# Minibinder mutations against an archaeal nucleotidyltransferase domain-containing protein

The target is a nucleotidyltransferase domain-containing protein from Archaea.

Target sequence: MYKKINISILEIFFQSPEQEFNVREVARLRNVSPATASKELHLLEKEKILKKREERNYLLFQSNLESDSYKDIKVYYMIRALRESGLINKLNDFYLKPTIVLYGSAAYGLDTSTSDVDLIVISEKTEAITNLRVYEHKINRAIHLMNIKELKELKNEHLINNVLNGILVQGSIQWI

Starting binder sequence: MPFDRSEFYKLLIKAFDLIKIFRNIDKFEEYFEKNSEGYKEEYIDRLKNLVLILYRIFSGDDDD

Backbone model:
Amino acid sequence: MYKKINISILEIFFQSPEQEFNVREVARLRNVSPATASKELHLLEKEKILKKREERNYLLFQSNLESDSYKDIKVYYMIRALRESGLINKLNDFYLKPTIVLYGSAAYGLDTSTSDVDLIVISEKTEAITNLRVYEHKINRAIHLMNIKELKELKNEHLINNVLNGILVQGSIQWI
Amino acid sequence: MPFDRSEFYKLLIKAFDLIKIFRNIDKFEEYFEKNSEGYKEEYIDRLKNLVLILYRIFSGDDDD
Repeated sequence: MYKKINISILEIFFQSPEQEFNVREVARLRNVSPATASKELHLLEKEKILKKREERNYLLFQSNLESDSYKDIKVYYMIRALRESGLINKLNDFYLKPTIVLYGSAAYGLDTSTSDVDLIVISEKTEAITNLRVYEHKINRAIHLMNIKELKELKNEHLINNVLNGILVQGSIQWI
Repeated sequence: MPFDRSEFYKLLIKAFDLIKIFRNIDKFEEYFEKNSEGYKEEYIDRLKNLVLILYRIFSGDDDD
């Protein structure tokens, strides 16, 4: 019989993928008993979302960057965080429902605690938006935003490929 | 037909929303199979497995 896992445990690891945490640290950050934290961590390790190693008498858990499941959940988490922060609504109001692409390391679930979240906006309106600090605080990442009229404006091959392999957060045609 | 990363994550977001609504894994699987036709089988298997893992996480034994 499963105990419901609070998604906030995954947030600890998504925010600091380079960091290891022991059971007591996770219990403190989640405000739950060490027994509860241990059970949840072992479930996530069994599903290969986290990895563990033993150090003397205790276990250390860390993000499993080789796991496709880990990376997929992390990308989902980022997209949800961007929407819940209000950033997508802000961009919709300012750029009039633009195409929005998430690219770079965050689009692959490979961002670190110091990575930027790379976004590109495609819109007829070319004025640069300002005042993104509130959204950066909500997602705990710096935001790097580019606004362009069309993809052809990008002159760097690596940037173009990175954007083309990104995630289209918005801009899909819905009728078929 | 090629599998597109943007469509993959759109389906994943929708699957999360459906898991919260359905509370019935059989109905979710039925819906997902109907709406995944035309994608590469390996990506569909990956997404289905991930959703089942997340279903266990969200649906626990807690009663509301």

All structures and binding effects here are computed rather than measured, with each design judged by a model's score for its interface.

## Trial 1: F16L and R56W

With F16L and R56W, the binder underperforms the starting design in silico. Originally, F16 in the binder's first helix rests against target Y76, and R56 in its third helix forms a salt bridge with target E47. Leucine offers less surface than the ring it replaces, and tryptophan has no charge to pair with glutamate. Either loss could matter, but the model cannot place this mutant reliably. The starting design remains the baseline.

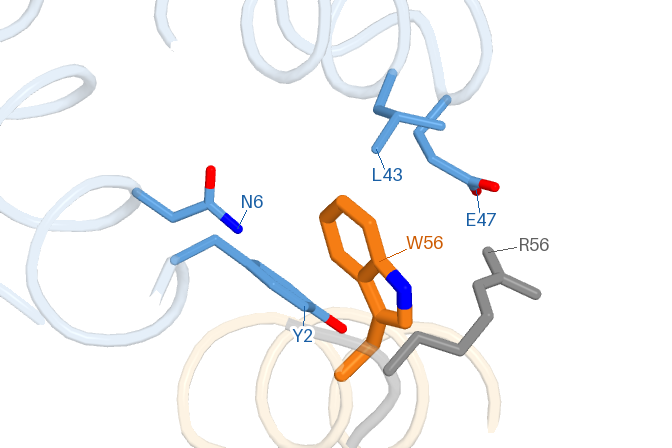
R56W near target Y2, N6, L43 and E47, with the old side chain in gray, the new one in orange and target residues in blue. Only one of the repeated predictions is pictured each time, with dashes for its possible hydrogen bonds; the text counts only contacts that most of the models share.

## Trial 2: R5F and I57M

The pair R5F and I57M is far inferior by the score and is dropped. In the baseline, binder R5 hydrogen-bonds to the target backbone at A107 and N165 and lies along Y108 and I167, while binder I57 touches target L44. Phenylalanine cannot donate those hydrogen bonds, and methionine is more flexible than branched isoleucine. The predicted complex is too uncertain to show which matters more.

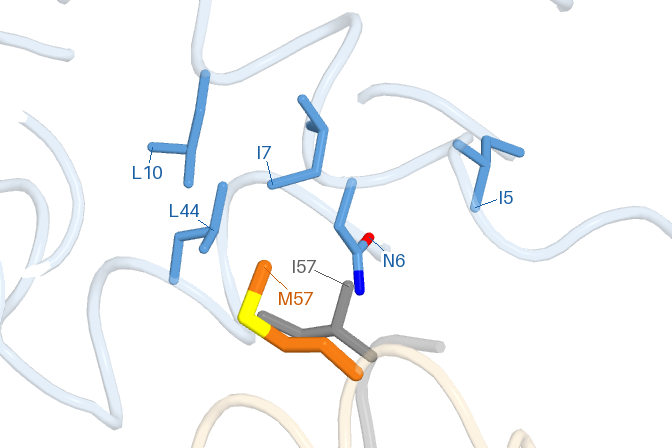
I57M beside target I5, N6, I7, L10 and L44.

## Trial 3: F58H and D61E

Combining F58H with D61E gives what is expected to be a stronger binder. At the end of the third helix, binder F58 has a nonpolar contact with target I7, whereas H58 hydrogen-bonds to target Y77. In the binder's tail, D61 only grazes target M1, and E61 finds no lasting partner. A ring capable of hydrogen bonding is the more plausible source of the gain, although neither mutation is tested alone. Both enter the baseline.

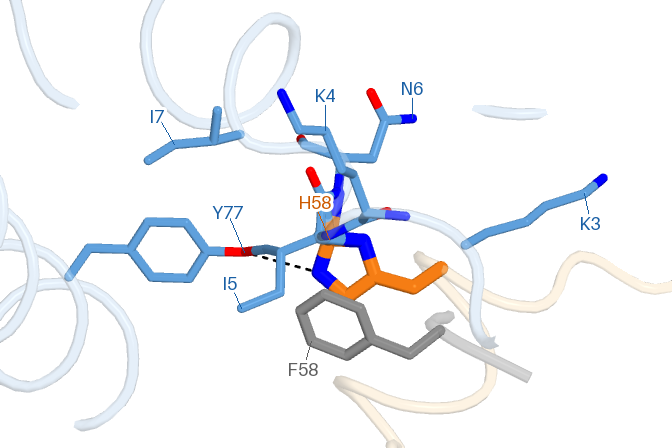
F58H with target residues K3 through I7 and Y77.

## Trial 4: F8Y and R56F

F8Y with R56F underperforms the baseline by a wide margin in silico. In the first helix, binder Y8 keeps the old ring's contact with target D72 and adds a hydrogen bond to it. Binder F56 still meets target L43, but the arginine's salt bridge to E47 is gone. Elsewhere, binder L12 reaches D72, while binder Y9, I53 and L54 lose touch with target I79, I73 and Y76, respectively. As in trial 1, an aromatic replacement for R56 accompanies a decline, suggesting that its charge is useful. Neither mutation is kept.

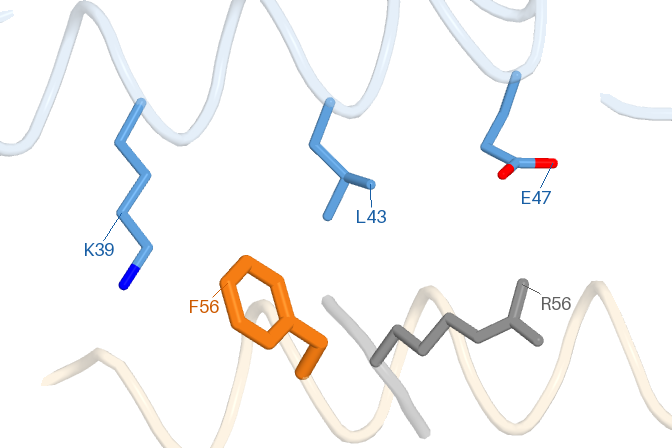
R56F near target K39, L43 and E47.

## Trial 5: D62K and D63I

The score barely moves with D62K and D63I. Both positions lie in the binder's acidic tail and make no persistent target contact before or after, which probably explains why a charge reversal and a new hydrophobic group matter so little. The baseline stands.

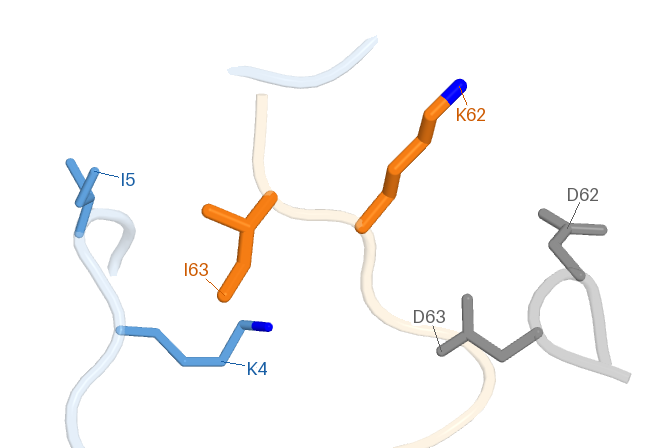
D62K and D63I near target K4 and I5, with the old binder laid onto the new pose.

## Trial 6: I13Y and H58Y

A binder carrying I13Y and H58Y performs about level with the baseline in silico. In the first helix, binder Y13 keeps isoleucine's contacts with target Y76 and I79 and extends to R83. Binder Y58 gives up the hydrogen bond to target Y77 and leans on Y76 and R80.

The binder also shifts. Its R46 gains contact with target D68, and its R56 with Y2 and the K3 backbone, but its Y9 leaves D72 and its R5 loses the bond to the N165 backbone. Gains and losses may roughly cancel, and the pair is not adopted.

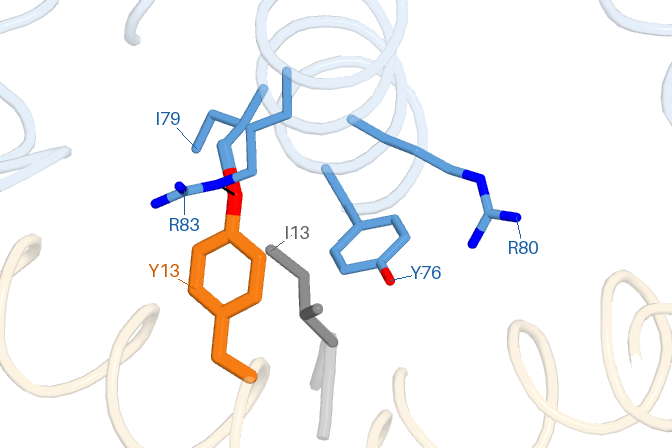
I13Y against target Y76, I79, R80 and R83.

## Trial 7: R23M and I53S

R23M together with I53S is inferior by the score. Binder position 23, in a loop, has no regular target partner as either residue. In the third helix, binder I53 touches target E47, I49 and I73, whereas S53 only hydrogen-bonds to E47. Serine may be too short to cover this patch, though a contribution from R23M cannot be excluded. The baseline is unchanged.

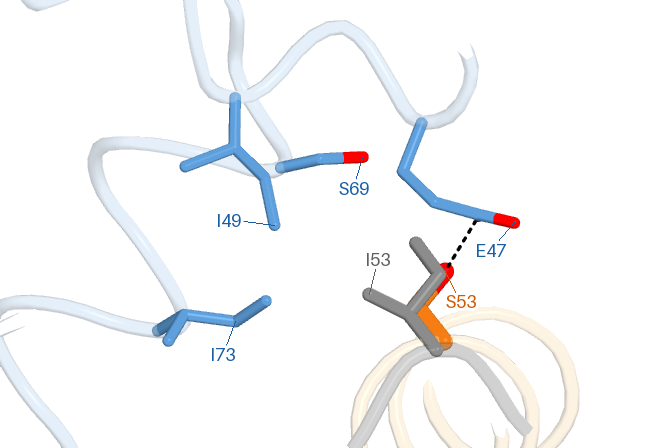
I53S among target E47, I49, S69 and I73.

## Trial 8: R46K and L50M

With R46K and L50M, the binder is expected to be about as strong as the baseline. Both sit in the third helix and preserve their chemistry. Binder K46 retains the salt bridge to target D72, and M50 still covers target D72 and I73, though it loses leucine's contact with S69. A positive charge at 46 and a nonpolar chain at 50 appear sufficient here. Neither is carried forward.

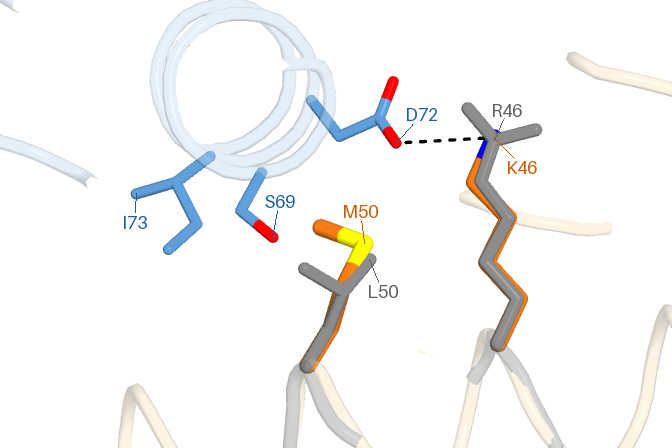
R46K and L50M facing target S69, D72 and I73.

## Trial 9: L50E and H58F

Introducing L50E and H58F yields a design expected to be a weaker binder. Binder E50 hydrogen-bonds to target S69, as binder N49 now does, but it loses leucine's contact with target I73 and puts a negative charge beside D72. The return to binder F58 trades the hydrogen bond with target Y77 for contacts with Y2 and I7. Charge repulsion and the missing histidine bond could both contribute. The pair is set aside.

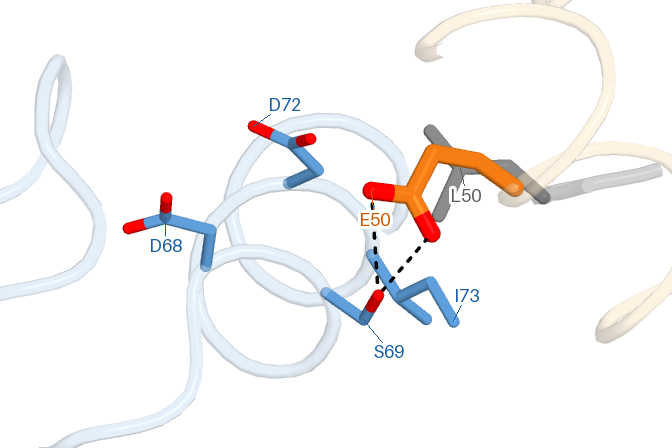
L50E near target D68, S69, D72 and I73.

## Trial 10: L54S

On its own, L54S underperforms in silico. From the third helix, binder L54 rests on target I73 and Y76, while serine merely brushes target Y2. The neighboring binder I53 also loses I73. This hydrophobic patch probably needs more nonpolar bulk than serine supplies, and L54 stays.

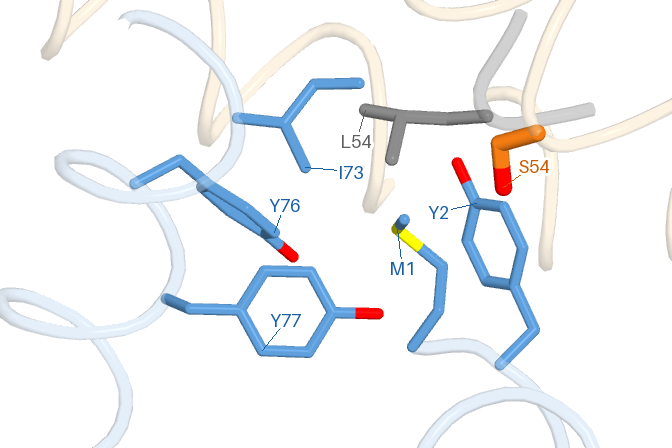
L54S with target M1, Y2, I73, Y76 and Y77.

## Trial 11: R46F and I57S

R46F plus I57S is expected to make a much weaker binder. The mutations remove the charge with which binder R46 pairs with target D72, and the branched chain that binder I57 sets against target L10 and L44. No trustworthy binding arrangement emerges, so the two effects cannot be separated. The baseline holds.

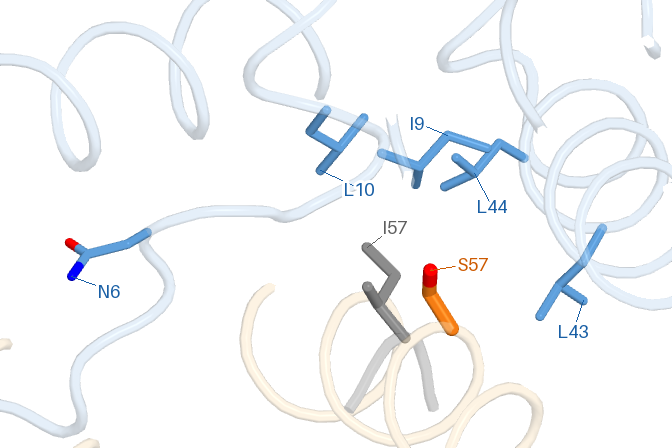
I57S near target N6, I9, L10, L43 and L44.

## Trial 12: I53K

The single mutation I53K is far superior by the score. Binder K53 gives up isoleucine's contacts with target I49 and I73, but still lies against E47 and now hydrogen-bonds to S69. Lysine combines a long nonpolar stem with a charged tip, which plausibly suits this polar, acidic surface. Reach may be what serine lacks in trial 7.

The binder also settles differently. Its L12, R23 and L54 gain contacts with target D72, Y2 and I5, respectively, while its Y9, L50 and L54 lose those with I79, D72 and Y76. Some of the benefit may come from this repositioning. K53 joins H58 and E61 in the baseline.

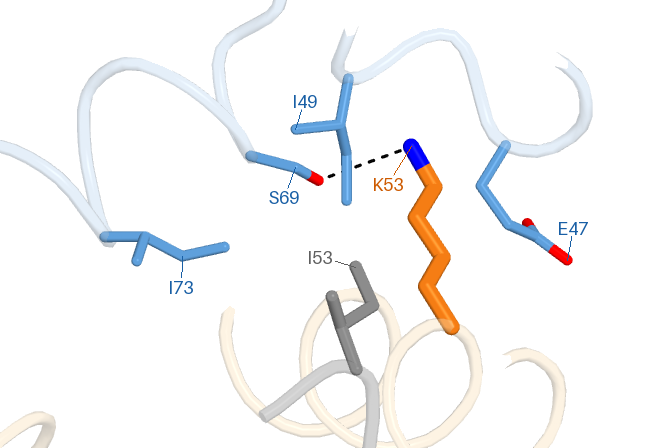
I53K among target E47, I49, S69 and I73.

## Trial 13: I13Y

Tested alone on the new baseline, I13Y underperforms sharply in silico. Binder I13 touches only target Y76 in this pose, and tyrosine adds I79, R80 and R83. Meanwhile binder H58, which engages target K3 in this baseline, loses that residue and bonds to the N6 backbone instead. The larger ring may disturb how the binder sits. Its neutral showing in trial 6, with I53 and Y58 present, suggests that the cost depends on context. I13 stays.

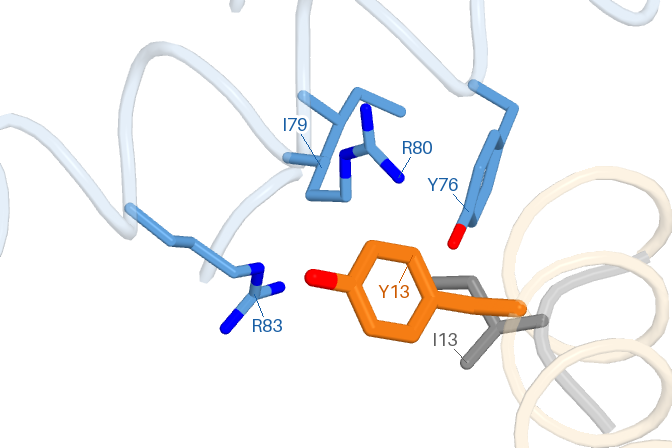
I13Y beside target Y76, I79, R80 and R83.

## Trial 14: F22H

By the score, F22H is greatly inferior to the baseline. Neither residue at this binder loop position contacts the target consistently, yet the pose moves. Binder L12, R23 and K53 lose contacts with target D72, Y2 and E47, respectively. Binder Y9 regains target I79, and binder D17 forms a salt bridge with target R80, but binder K20 also approaches that positive charge. Direct contacts at 22 do not explain the drop; phenylalanine may support the binder's own fold, and it is retained.

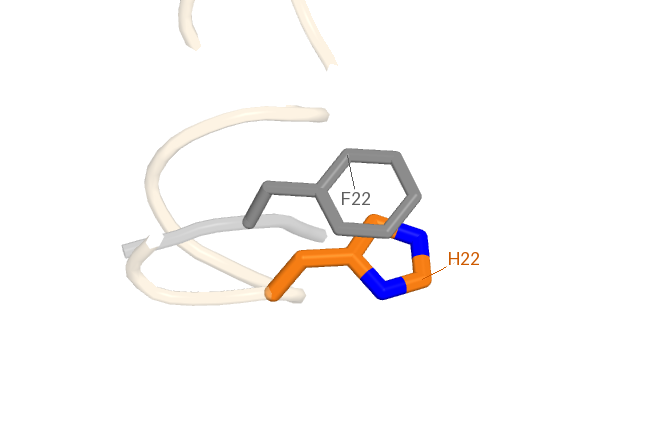
F22H, with the old binder laid onto the new pose and no target residue close enough to draw.

## Trial 15: R46N and Y55L

A much weaker binder is expected from R46N and Y55L. In the baseline's third helix, R46 touches target D68 and pairs with D72, while Y55 lies against target I5. Asparagine is shorter and neutral, and leucine lacks tyrosine's broad ring. The model finds no dependable pose, leaving either mutation a possible cause. Both are discarded.

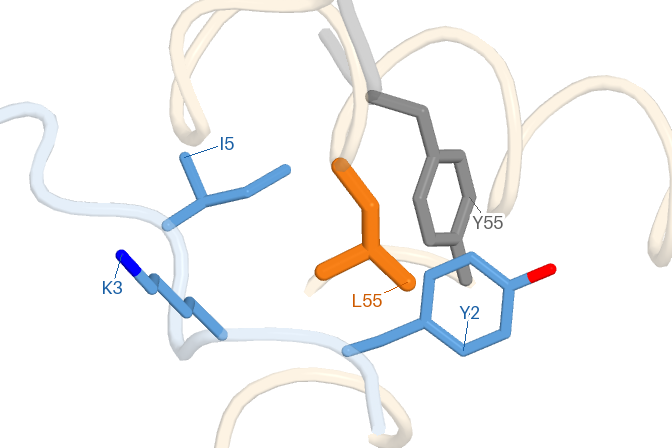
Y55L near target Y2, K3 and I5.

## Trial 16: R46K and L50E

Together, R46K and L50E underperform heavily in silico. In the baseline, binder R46 engages target D68 and D72, and binder L50 sits on target S69 and I73. The mutant's placement is uncertain, so its contacts cannot be read. Lysine is tolerated in trial 8, whereas glutamate also accompanies a decline in trial 9, making the added negative charge the likelier problem. The baseline is kept.

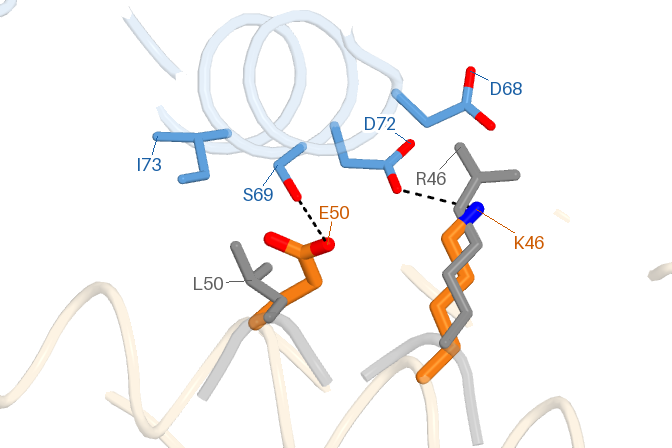
R46K and L50E near target D68, S69, D72 and I73.

## Trial 17: S59Q and G60F

With S59Q and G60F, the binder outperforms the baseline in silico. Just past the third helix, binder S59 has no stable partner, whereas Q59 reaches target Y2. Binder G60's backbone hydrogen bond to target K39 gives way to F60 resting on target K3. The larger side chains plausibly give the tail more surface against the target's N-terminal loop, although their shares are unresolved.

Elsewhere, binder K53 gains a bond to the target's E47 backbone, and binder Y9 and L50 regain target I79 and D72, respectively. Y9 loses V75 and its hydrogen bond to D72, and binder L12 also leaves D72. Both mutations are carried forward.

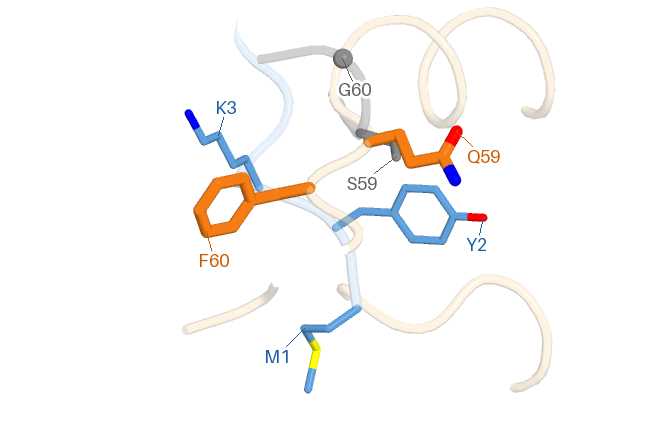
S59Q and G60F beside target M1, Y2 and K3, with the old binder laid onto the new pose.

## The resulting design

The best design carries I53K, F58H, S59Q, G60F and D61E. It is far superior to the start by the score, and its interface is predicted with confidence.

Final binder sequence: MPFDRSEFYKLLIKAFDLIKIFRNIDKFEEYFEKNSEGYKEEYIDRLKNLVLKLYRIHQFEDDD

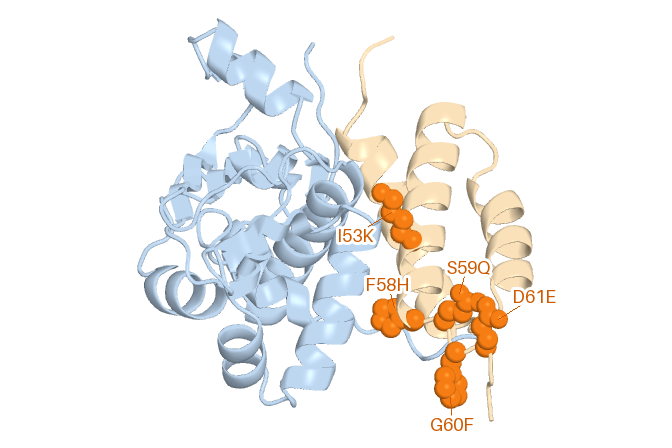
The whole final complex, with the target in pale blue, the binder in pale orange and side chains that differ from the start as orange spheres.

## What the target wants from a binder

The predictions favor positive side chains on the binder's third helix facing the target's acidic residues: R46 at D68 and D72, K53 at E47 and S69, and R56 at E47. K53 is the clearest gain from a single mutation. Between them, the model prefers nonpolar chains, with binder L50 on target I73, L54 on I5 and I7, and I57 on L43 and L44.

On the binder's first helix, the modelled interface places Y9 against target I79 and I167, and L12, I13 and F16 around target Y76. Binder R5 meets target Y108, and binder S6 hydrogen-bonds to the target backbone at G166 and L168. The target's N-terminal loop is held by binder R23, Y55, H58, Q59 and F60, among others, through a mix of side-chain contacts and backbone hydrogen bonds. Binder positions 62 and 63 appear to matter little.

The predictions disfavor serine at binder position 54, histidine at 22 and, with K53 present, tyrosine at 13. Paired mutations also argue, less directly, against glutamate at 50, serine at 53 or 57, and removing the positive charge at 46 or 56.